A tyrosine on a beta strand marks this site, which also takes in neighbouring helices and loops. The target is a winged helix-turn-helix transcriptional regulator from Actinomycetes, and the binder is a nanobody of 125 residues.

Target sequence: MELERRISTITPKVLTQRLRQLERDGLVARTYHPEVPPRVEYEITDLGRSLVPLFVTLAEWSVNLDKVEQARRDYDTKHQTRGRRP

Starting nanobody: QVQLVESGGGVVQTGDSLMLSCTVSGHLSSNAATGWFRQTPRKQREFVAAIAREENITIYGNSVKGRFTVSRDNAKNMVYLRMNSLKPEDTAVYFCAVNQRDLLEPLVEPLVDYWGQGTQVTVSS

Backbone model:
Amino acid sequence: MELERRISTITPKVLTQRLRQLERDGLVARTYHPEVPPRVEYEITDLGRSLVPLFVTLAEWSVNLDKVEQARRDYDTKHQTRGRRP
Amino acid sequence: QVQLVESGGGVVQTGDSLMLSCTVSGHLSSNAATGWFRQTPRKQREFVAAIAREENITIYGNSVKGRFTVSRDNAKNMVYLRMNSLKPEDTAVYFCAVNQRDLLEPLVEPLVDYWGQGTQVTVSS
């Protein structure tokens, strides 16, 4: 299968990409509705719902991303003092 | 800045249908999704449904699929939730919500960027 051909055909949309990844992982189920106009419908599966507590915990941890970013900047400053500045 | 105004809530009977509307004003990114959450006093906010701004893609929570339909009219800046076959457990405050986040994670917890004020739906048994 031509992965490069598929990639070049698919417009990069964050929501669409996430839903396709979730479908591949069995966390959402996809249904085509032949309505006018046609629509693609997703449903969160029982497996997907079981992961919600994990993602809530990860979301709560995400308040620390500022700290990670600062640590990353501190590291870069110490190791890139020869004229490179953001 | 985005502002959301819900309407259409009310008191109905088990088995009835009801349609909620959300007027969306302000700027939405091309990746935005507008949707609905609901909350009872005893439970955390539950995802109900959402629709993408630019694509005809919808997603539903497990408890409402098959009974609820989300739709949009971008020309009118409206998002709708049609609720069929209502049950007493559907009783809740329903919130319109916008997610503009460009987070990388596929199951990003709904860190909603903007909330409406909510509209009460009460389903009598």

All structures and binding outcomes here are computed, and none has been checked by experiment. Numbering runs sequentially along each chain and follows no antibody scheme. Every change is in the binder, and each mutant is built on the baseline, the best design so far. The first baseline is the starting nanobody, which cannot be placed on the target with confidence.

E105→S changes a CDR3 glutamate whose contacts are unknown. Engineered into the baseline, it is predicted to tighten binding. The nanobody now settles into a pose, though its S105 makes no lasting contact with the target. Shedding a charge or some bulk may help, but the contacts do not show how. S105 is carried forward.

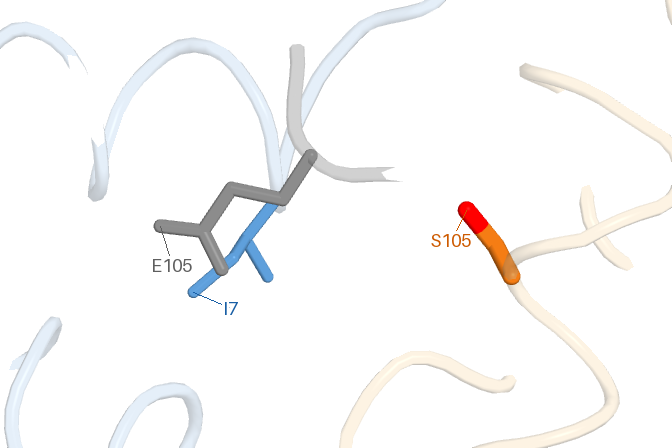
E105→S near target I7, with the old binder laid onto the new pose; close-ups show the old side chain in gray, the new one in orange and target residues in blue. These views use one predicted model apiece and draw its polar contacts as dashes; the text goes by what most predictions agree on, which may be fewer bonds.

A52→P + E55→V + T58→S alters CDR2. Binder A52 has no regular partner, E55 grazes target P12, and T58 forms backbone hydrogen bonds with target V40 and Y42. This mutant's predicted binding falls far short of the baseline's, and no reliable pose remains. Any of the three changes, or their combination, could be responsible. The baseline stays.

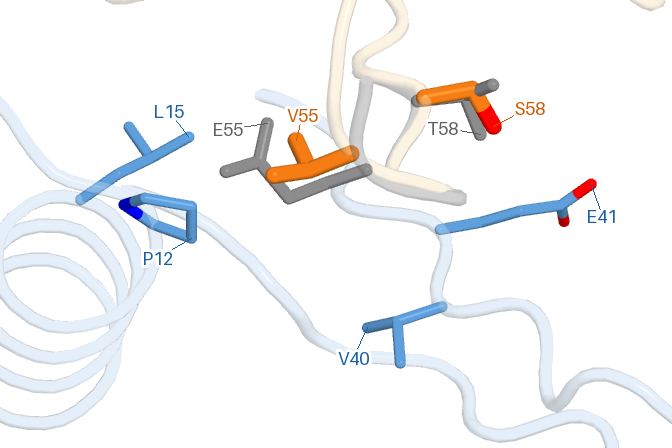
T58→S and E55→V with target P12, L15, V40 and E41.

T58→S + P106→L + L111→F changes the same strand-pairing threonine and two CDR3 residues: P106, which has no lasting contact, and L111, which rests on target A59. Under these changes, the modelled interface becomes much stronger. Binder S58 keeps the backbone pairing, L106 finds no regular partner, and F111 still meets target A59, so the contacts leave the gain unexplained. Removing proline may let CDR3 take a more suitable shape, but this mutant alone cannot divide the credit. All three enter the baseline.

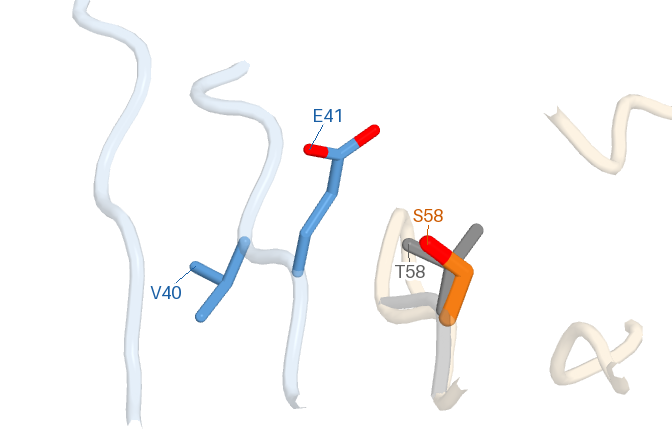
T58→S with target V40 and E41.

L104→H replaces a CDR3 leucine nestled against L15, R18, L19 and L22 on a target helix. The binder with histidine is a weaker predicted hit than the baseline. Its H104 touches only target R18. A polar ring probably fits the cluster of leucines less well than a branched aliphatic side chain does. Binder N62 gains a contact with target E43, but the mutant is dropped.

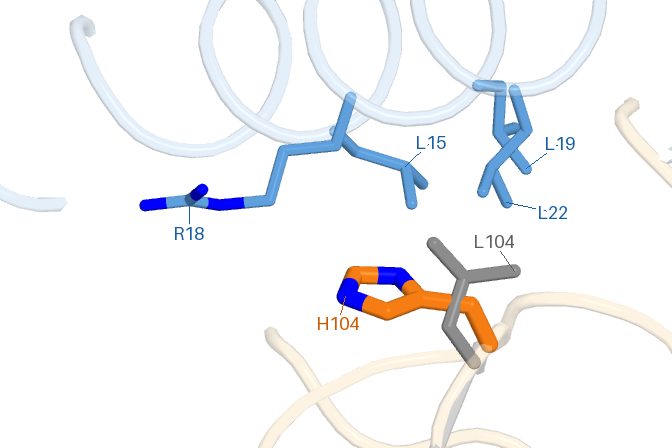
L104→H with target L15, R18, L19 and L22.

I57→P + I59→M + F111→Y changes three hydrophobic residues. Binder I57 lies against target L19 and Y42, I59 against target Y42 and I44, and F111 against target A59. Against the baseline, this mutant loses on predicted affinity. P57 keeps the same partners, M59 adds target V28 and E43, and Y111 moves to target V56, T57 and E60. Binder R101 gains a salt bridge to target E60, and binder V108 meets target P53. However, binder F47 leaves target I44, and binder N56 loses its packing and hydrogen bond with target P38. Proline may distort CDR2 enough to outweigh the additions, though its effect is not isolated.

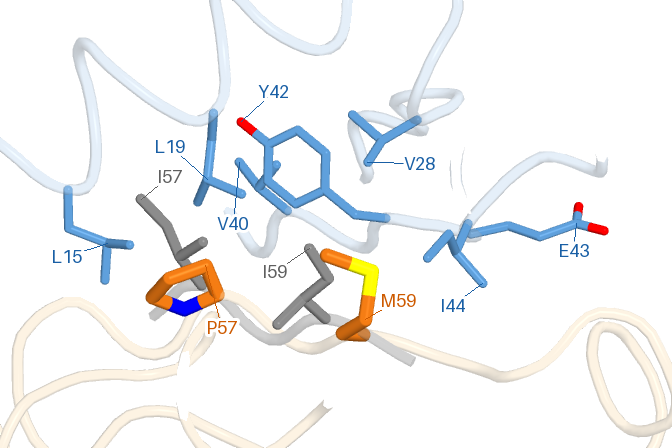
I59→M and I57→P with target L15, L19, V28, V40, Y42, E43 and I44.

I57→K puts a lysine where isoleucine meets target L19 and Y42. Introduced into the baseline, it is expected to loosen binding severely, and the complex can no longer be modelled with confidence. The likely reason is the cost of taking a charged group out of water and setting it against a largely nonpolar surface.

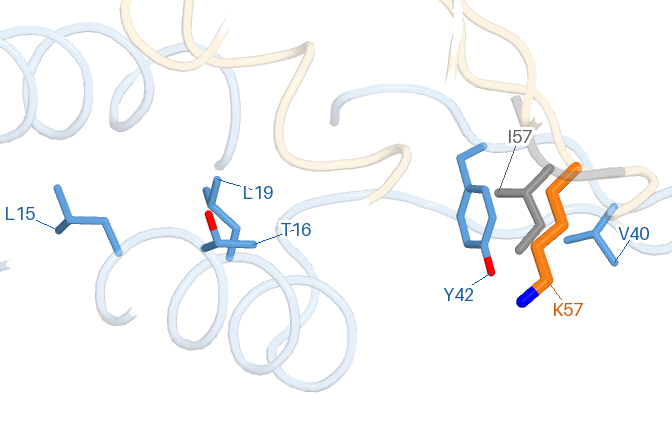
I57→K with target L15, T16, L19, V40 and Y42.

N31→I changes a CDR1 asparagine that hydrogen-bonds to the backbone of target I10. The mutant's computed binding parallels the baseline's. Binder I31 loses the bond and makes no lasting contact in its place, which suggests that the bond is worth little, perhaps because water serves as well. The baseline keeps N31.

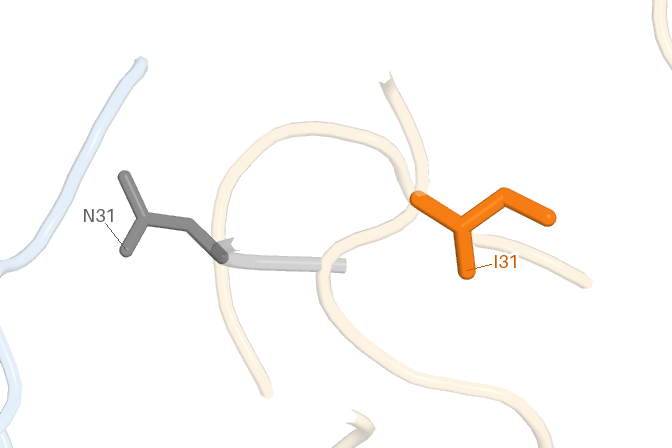
N31→I, with the old binder laid onto the new pose and no target residue near enough to draw.

I57→F swaps the isoleucine on target L19 and Y42 for an aromatic residue. With this change, the predicted interface becomes weaker. Binder F57 touches target L15, L19 and V40 but loses Y42. Hydrophobicity alone seems insufficient here, and the more compact isoleucine probably fits better beside the tyrosine.

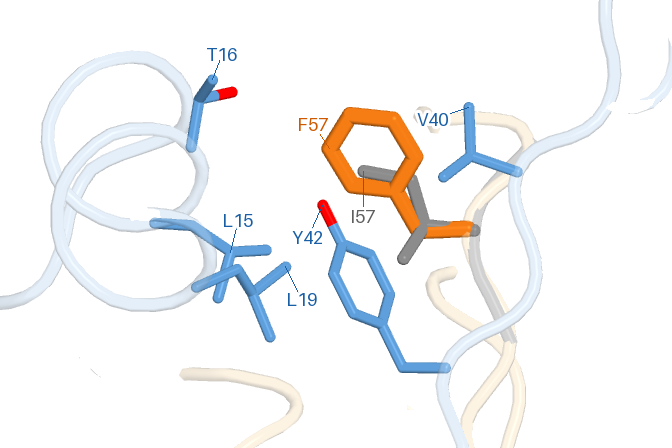
I57→F with target L15, T16, L19, V40 and Y42.

S58→T + S105→W + P110→Y restores threonine at the position paired with target V40 and Y42 and adds two large rings to CDR3. In the baseline, S105 brushes target I7, and P110 sits on target V56 and A59. This binder is a far weaker hit in the prediction. T58 keeps the backbone bonds, W105 only skims target R18, and Y110 retains just target A59. Binder V108 also comes away from target F55 and V56. The rings may push CDR3 off that helix, but no single change can be blamed.

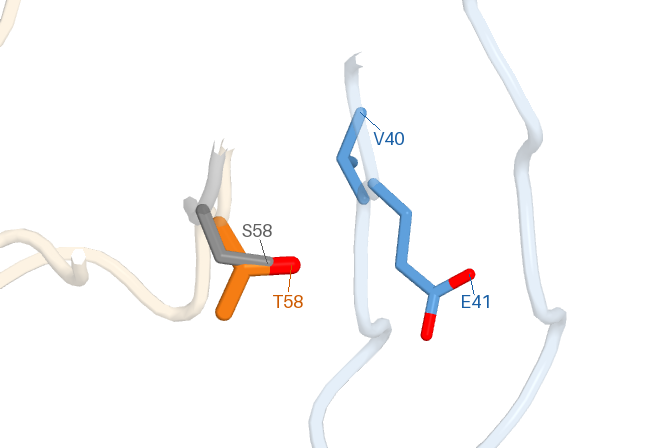
S58→T with target V40 and E41.

E55→R + L104→F + P110→G involves three patches. Binder E55 rests on target P12, L104 on target L15, R18, L19 and L22, and P110 on target V56 and A59. Against the baseline, the mutant loses heavily on computed affinity. It has no dependable pose from which to read contacts. A reversed charge, a bulkier ring among the leucines and a floppier CDR3 could each contribute.

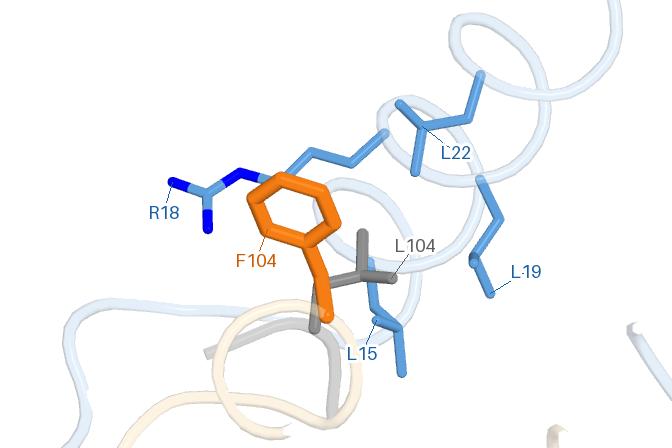
L104→F with target L15, R18, L19 and L22.

N56→W replaces a CDR2 asparagine that lies against target P38 and R39, hydrogen-bonds to the P38 backbone and pairs its own backbone with target V40. Built into the baseline, the change is predicted to preserve binding. Binder W56 gives up target P38, leans on P37 and R39, and keeps the V40 pairing. The backbone bond probably matters more than the side chain, or the new packing offsets the loss. The baseline keeps N56.

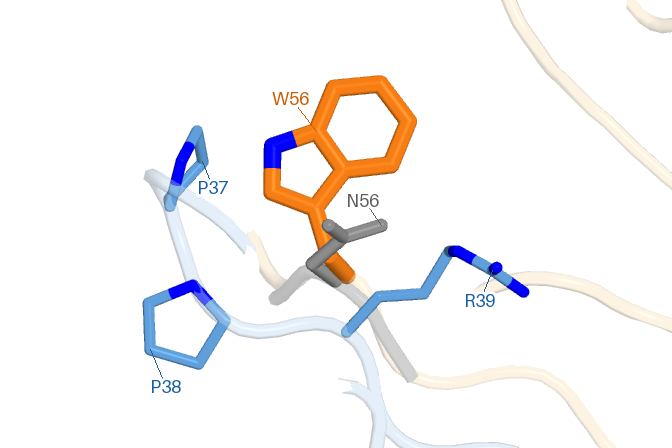
N56→W with target P37, P38 and R39.

A52→P + E55→V + F111→L revisits two CDR2 changes and restores a CDR3 leucine. Binder A52 has no regular partner, E55 touches target P12, and F111 touches target A59. The mutant's modelled binding roughly matches the baseline's, and it is not carried forward. P52 grazes target L15, while V55 and L111 keep their predecessors' partners. Binder N31 gains packing against target I10, and binder N56 loses it against target P38.

This sequence differs from the much poorer A52→P + E55→V + T58→S mutant only in having leucine instead of proline at 106. In this background, then, P106→L makes a large difference, presumably through loop shape.

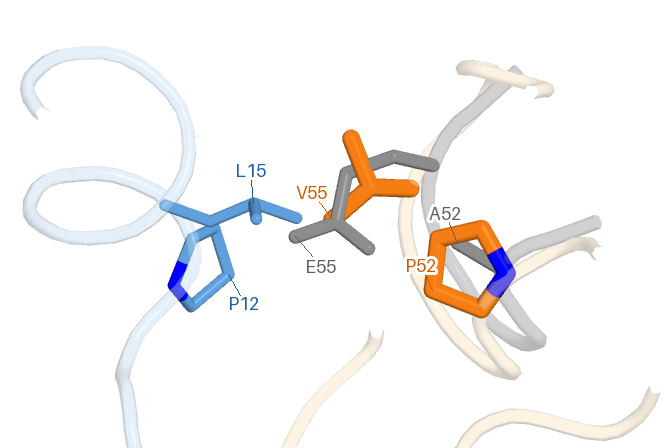
E55→V and A52→P with target P12 and L15.

I59→S puts a small polar residue in place of the isoleucine on target Y42 and I44. Under this change, the computed interface becomes far weaker, and no convincing pose emerges. Serine probably leaves uncovered the nonpolar surface beside the paired strands.

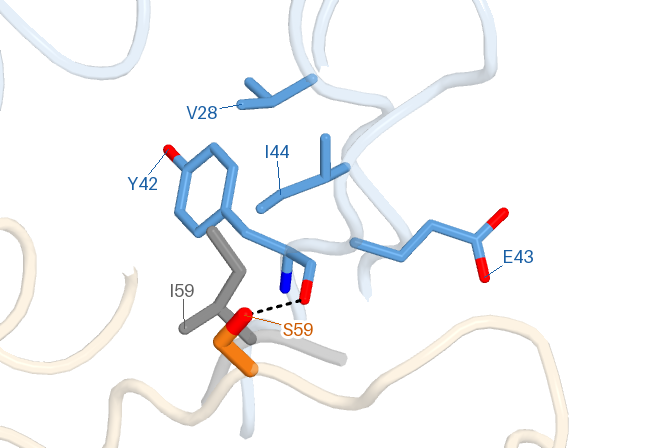
I59→S with target V28, Y42, E43 and I44.

I59→P places proline at that same contact with target Y42 and I44. The resulting binder is a much weaker predicted hit than the baseline and cannot be placed reliably. Proline is nonpolar, but it has a short reach and suits beta strands poorly, so it may spoil both the packing and the neighbouring backbone bonds.

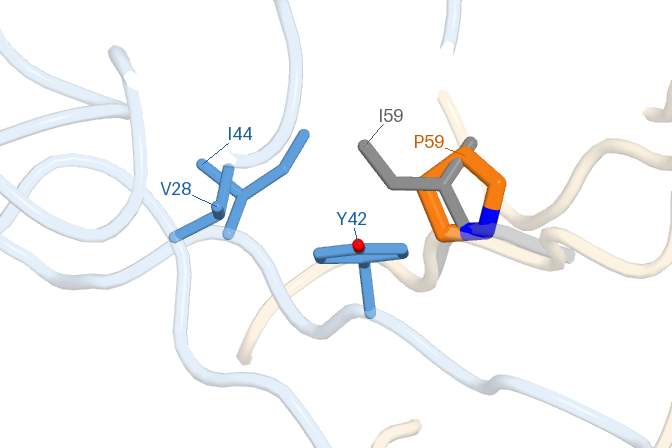
I59→P, with the mutant laid onto the earlier design's pose, beside target V28, Y42 and I44.

L107→Y enlarges a CDR3 leucine that touches target I44. Against the baseline, the mutant loses by a wide margin on predicted affinity. Binder Y107 keeps target I44 and adds V52, so the contacts do not account for the loss. Crowding or a poorly satisfied hydroxyl is possible.

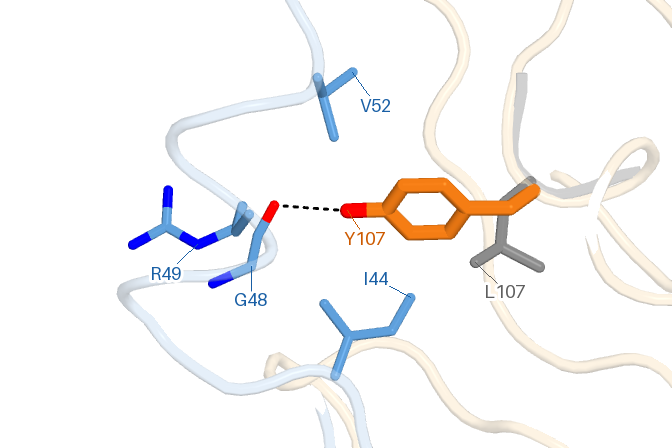
L107→Y with target I44, G48, R49 and V52.

L104→Y returns to the leucine set among target L15, R18, L19 and L22. Engineered into the baseline, it loosens modelled binding. Binder Y104 holds target L15 and R18 but loses L19 and L22, both of which histidine also loses. Flat rings appear unable to follow this helical surface as leucine does.

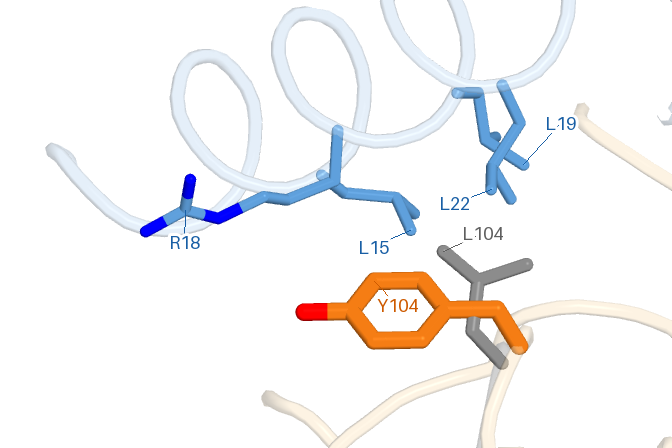
L104→Y with target L15, R18, L19 and L22.

D102→N neutralizes a CDR3 aspartate that rests on target I10 and forms a salt bridge with target R18. This mutant's predicted binding outperforms the baseline's. Binder N102 stays on target I10 without the salt bridge, and contacts shift along the loop. Binder R101 gains a salt bridge and S105 a hydrogen bond, both to target E60. Binder V108 trades target F55 for P53, and binder P110 leaves target V56 and A59. Removing the negative charge may free CDR3 to settle against the target's glutamate. N102 is kept.

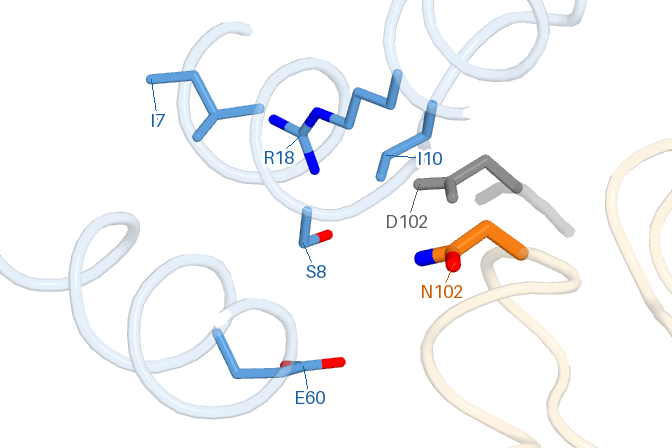
D102→N with target I7, S8, I10, R18 and E60.

The best design overall carries T58→S + D102→N + E105→S + P106→L + L111→F. It is predicted to bind far better than the starting nanobody, although confidence in its interface is only moderate.

Final sequence: QVQLVESGGGVVQTGDSLMLSCTVSGHLSSNAATGWFRQTPRKQREFVAAIAREENISIYGNSVKGRFTVSRDNAKNMVYLRMNSLKPEDTAVYFCAVNQRNLLSLLVEPFVDYWGQGTQVTVSS

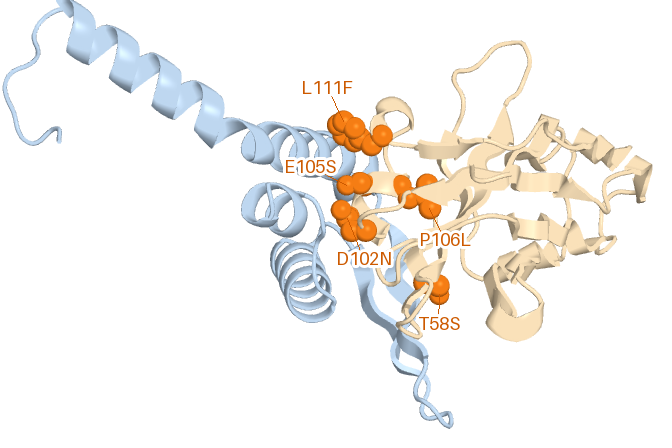
The whole final complex, with the target in pale blue, the binder in pale orange and side chains that differ from the start as orange spheres.

The predictions favor a binder that lays a strand alongside the target's, with binder N56, S58 and Y60 making backbone hydrogen bonds along target V40, Y42 and I44. Isoleucines at binder 57 and 59 cover target Y42, and binder I59 and F47 meet target I44. Lysine or phenylalanine at 57 and serine or proline at 59 are disfavored. Binder positions 31 and 56 are more forgiving.

In CDR3, the predictions favor leucine at 104 against the target's L15, L19 and L22, and leucine over tyrosine at 107. Aromatic replacements at either position are best avoided, even when they add contacts. The loop also does better with leucine than proline at 106, and with neutral polar residues instead of acids at 102 and 105, an arrangement in which binder R101 and S105 both reach target E60.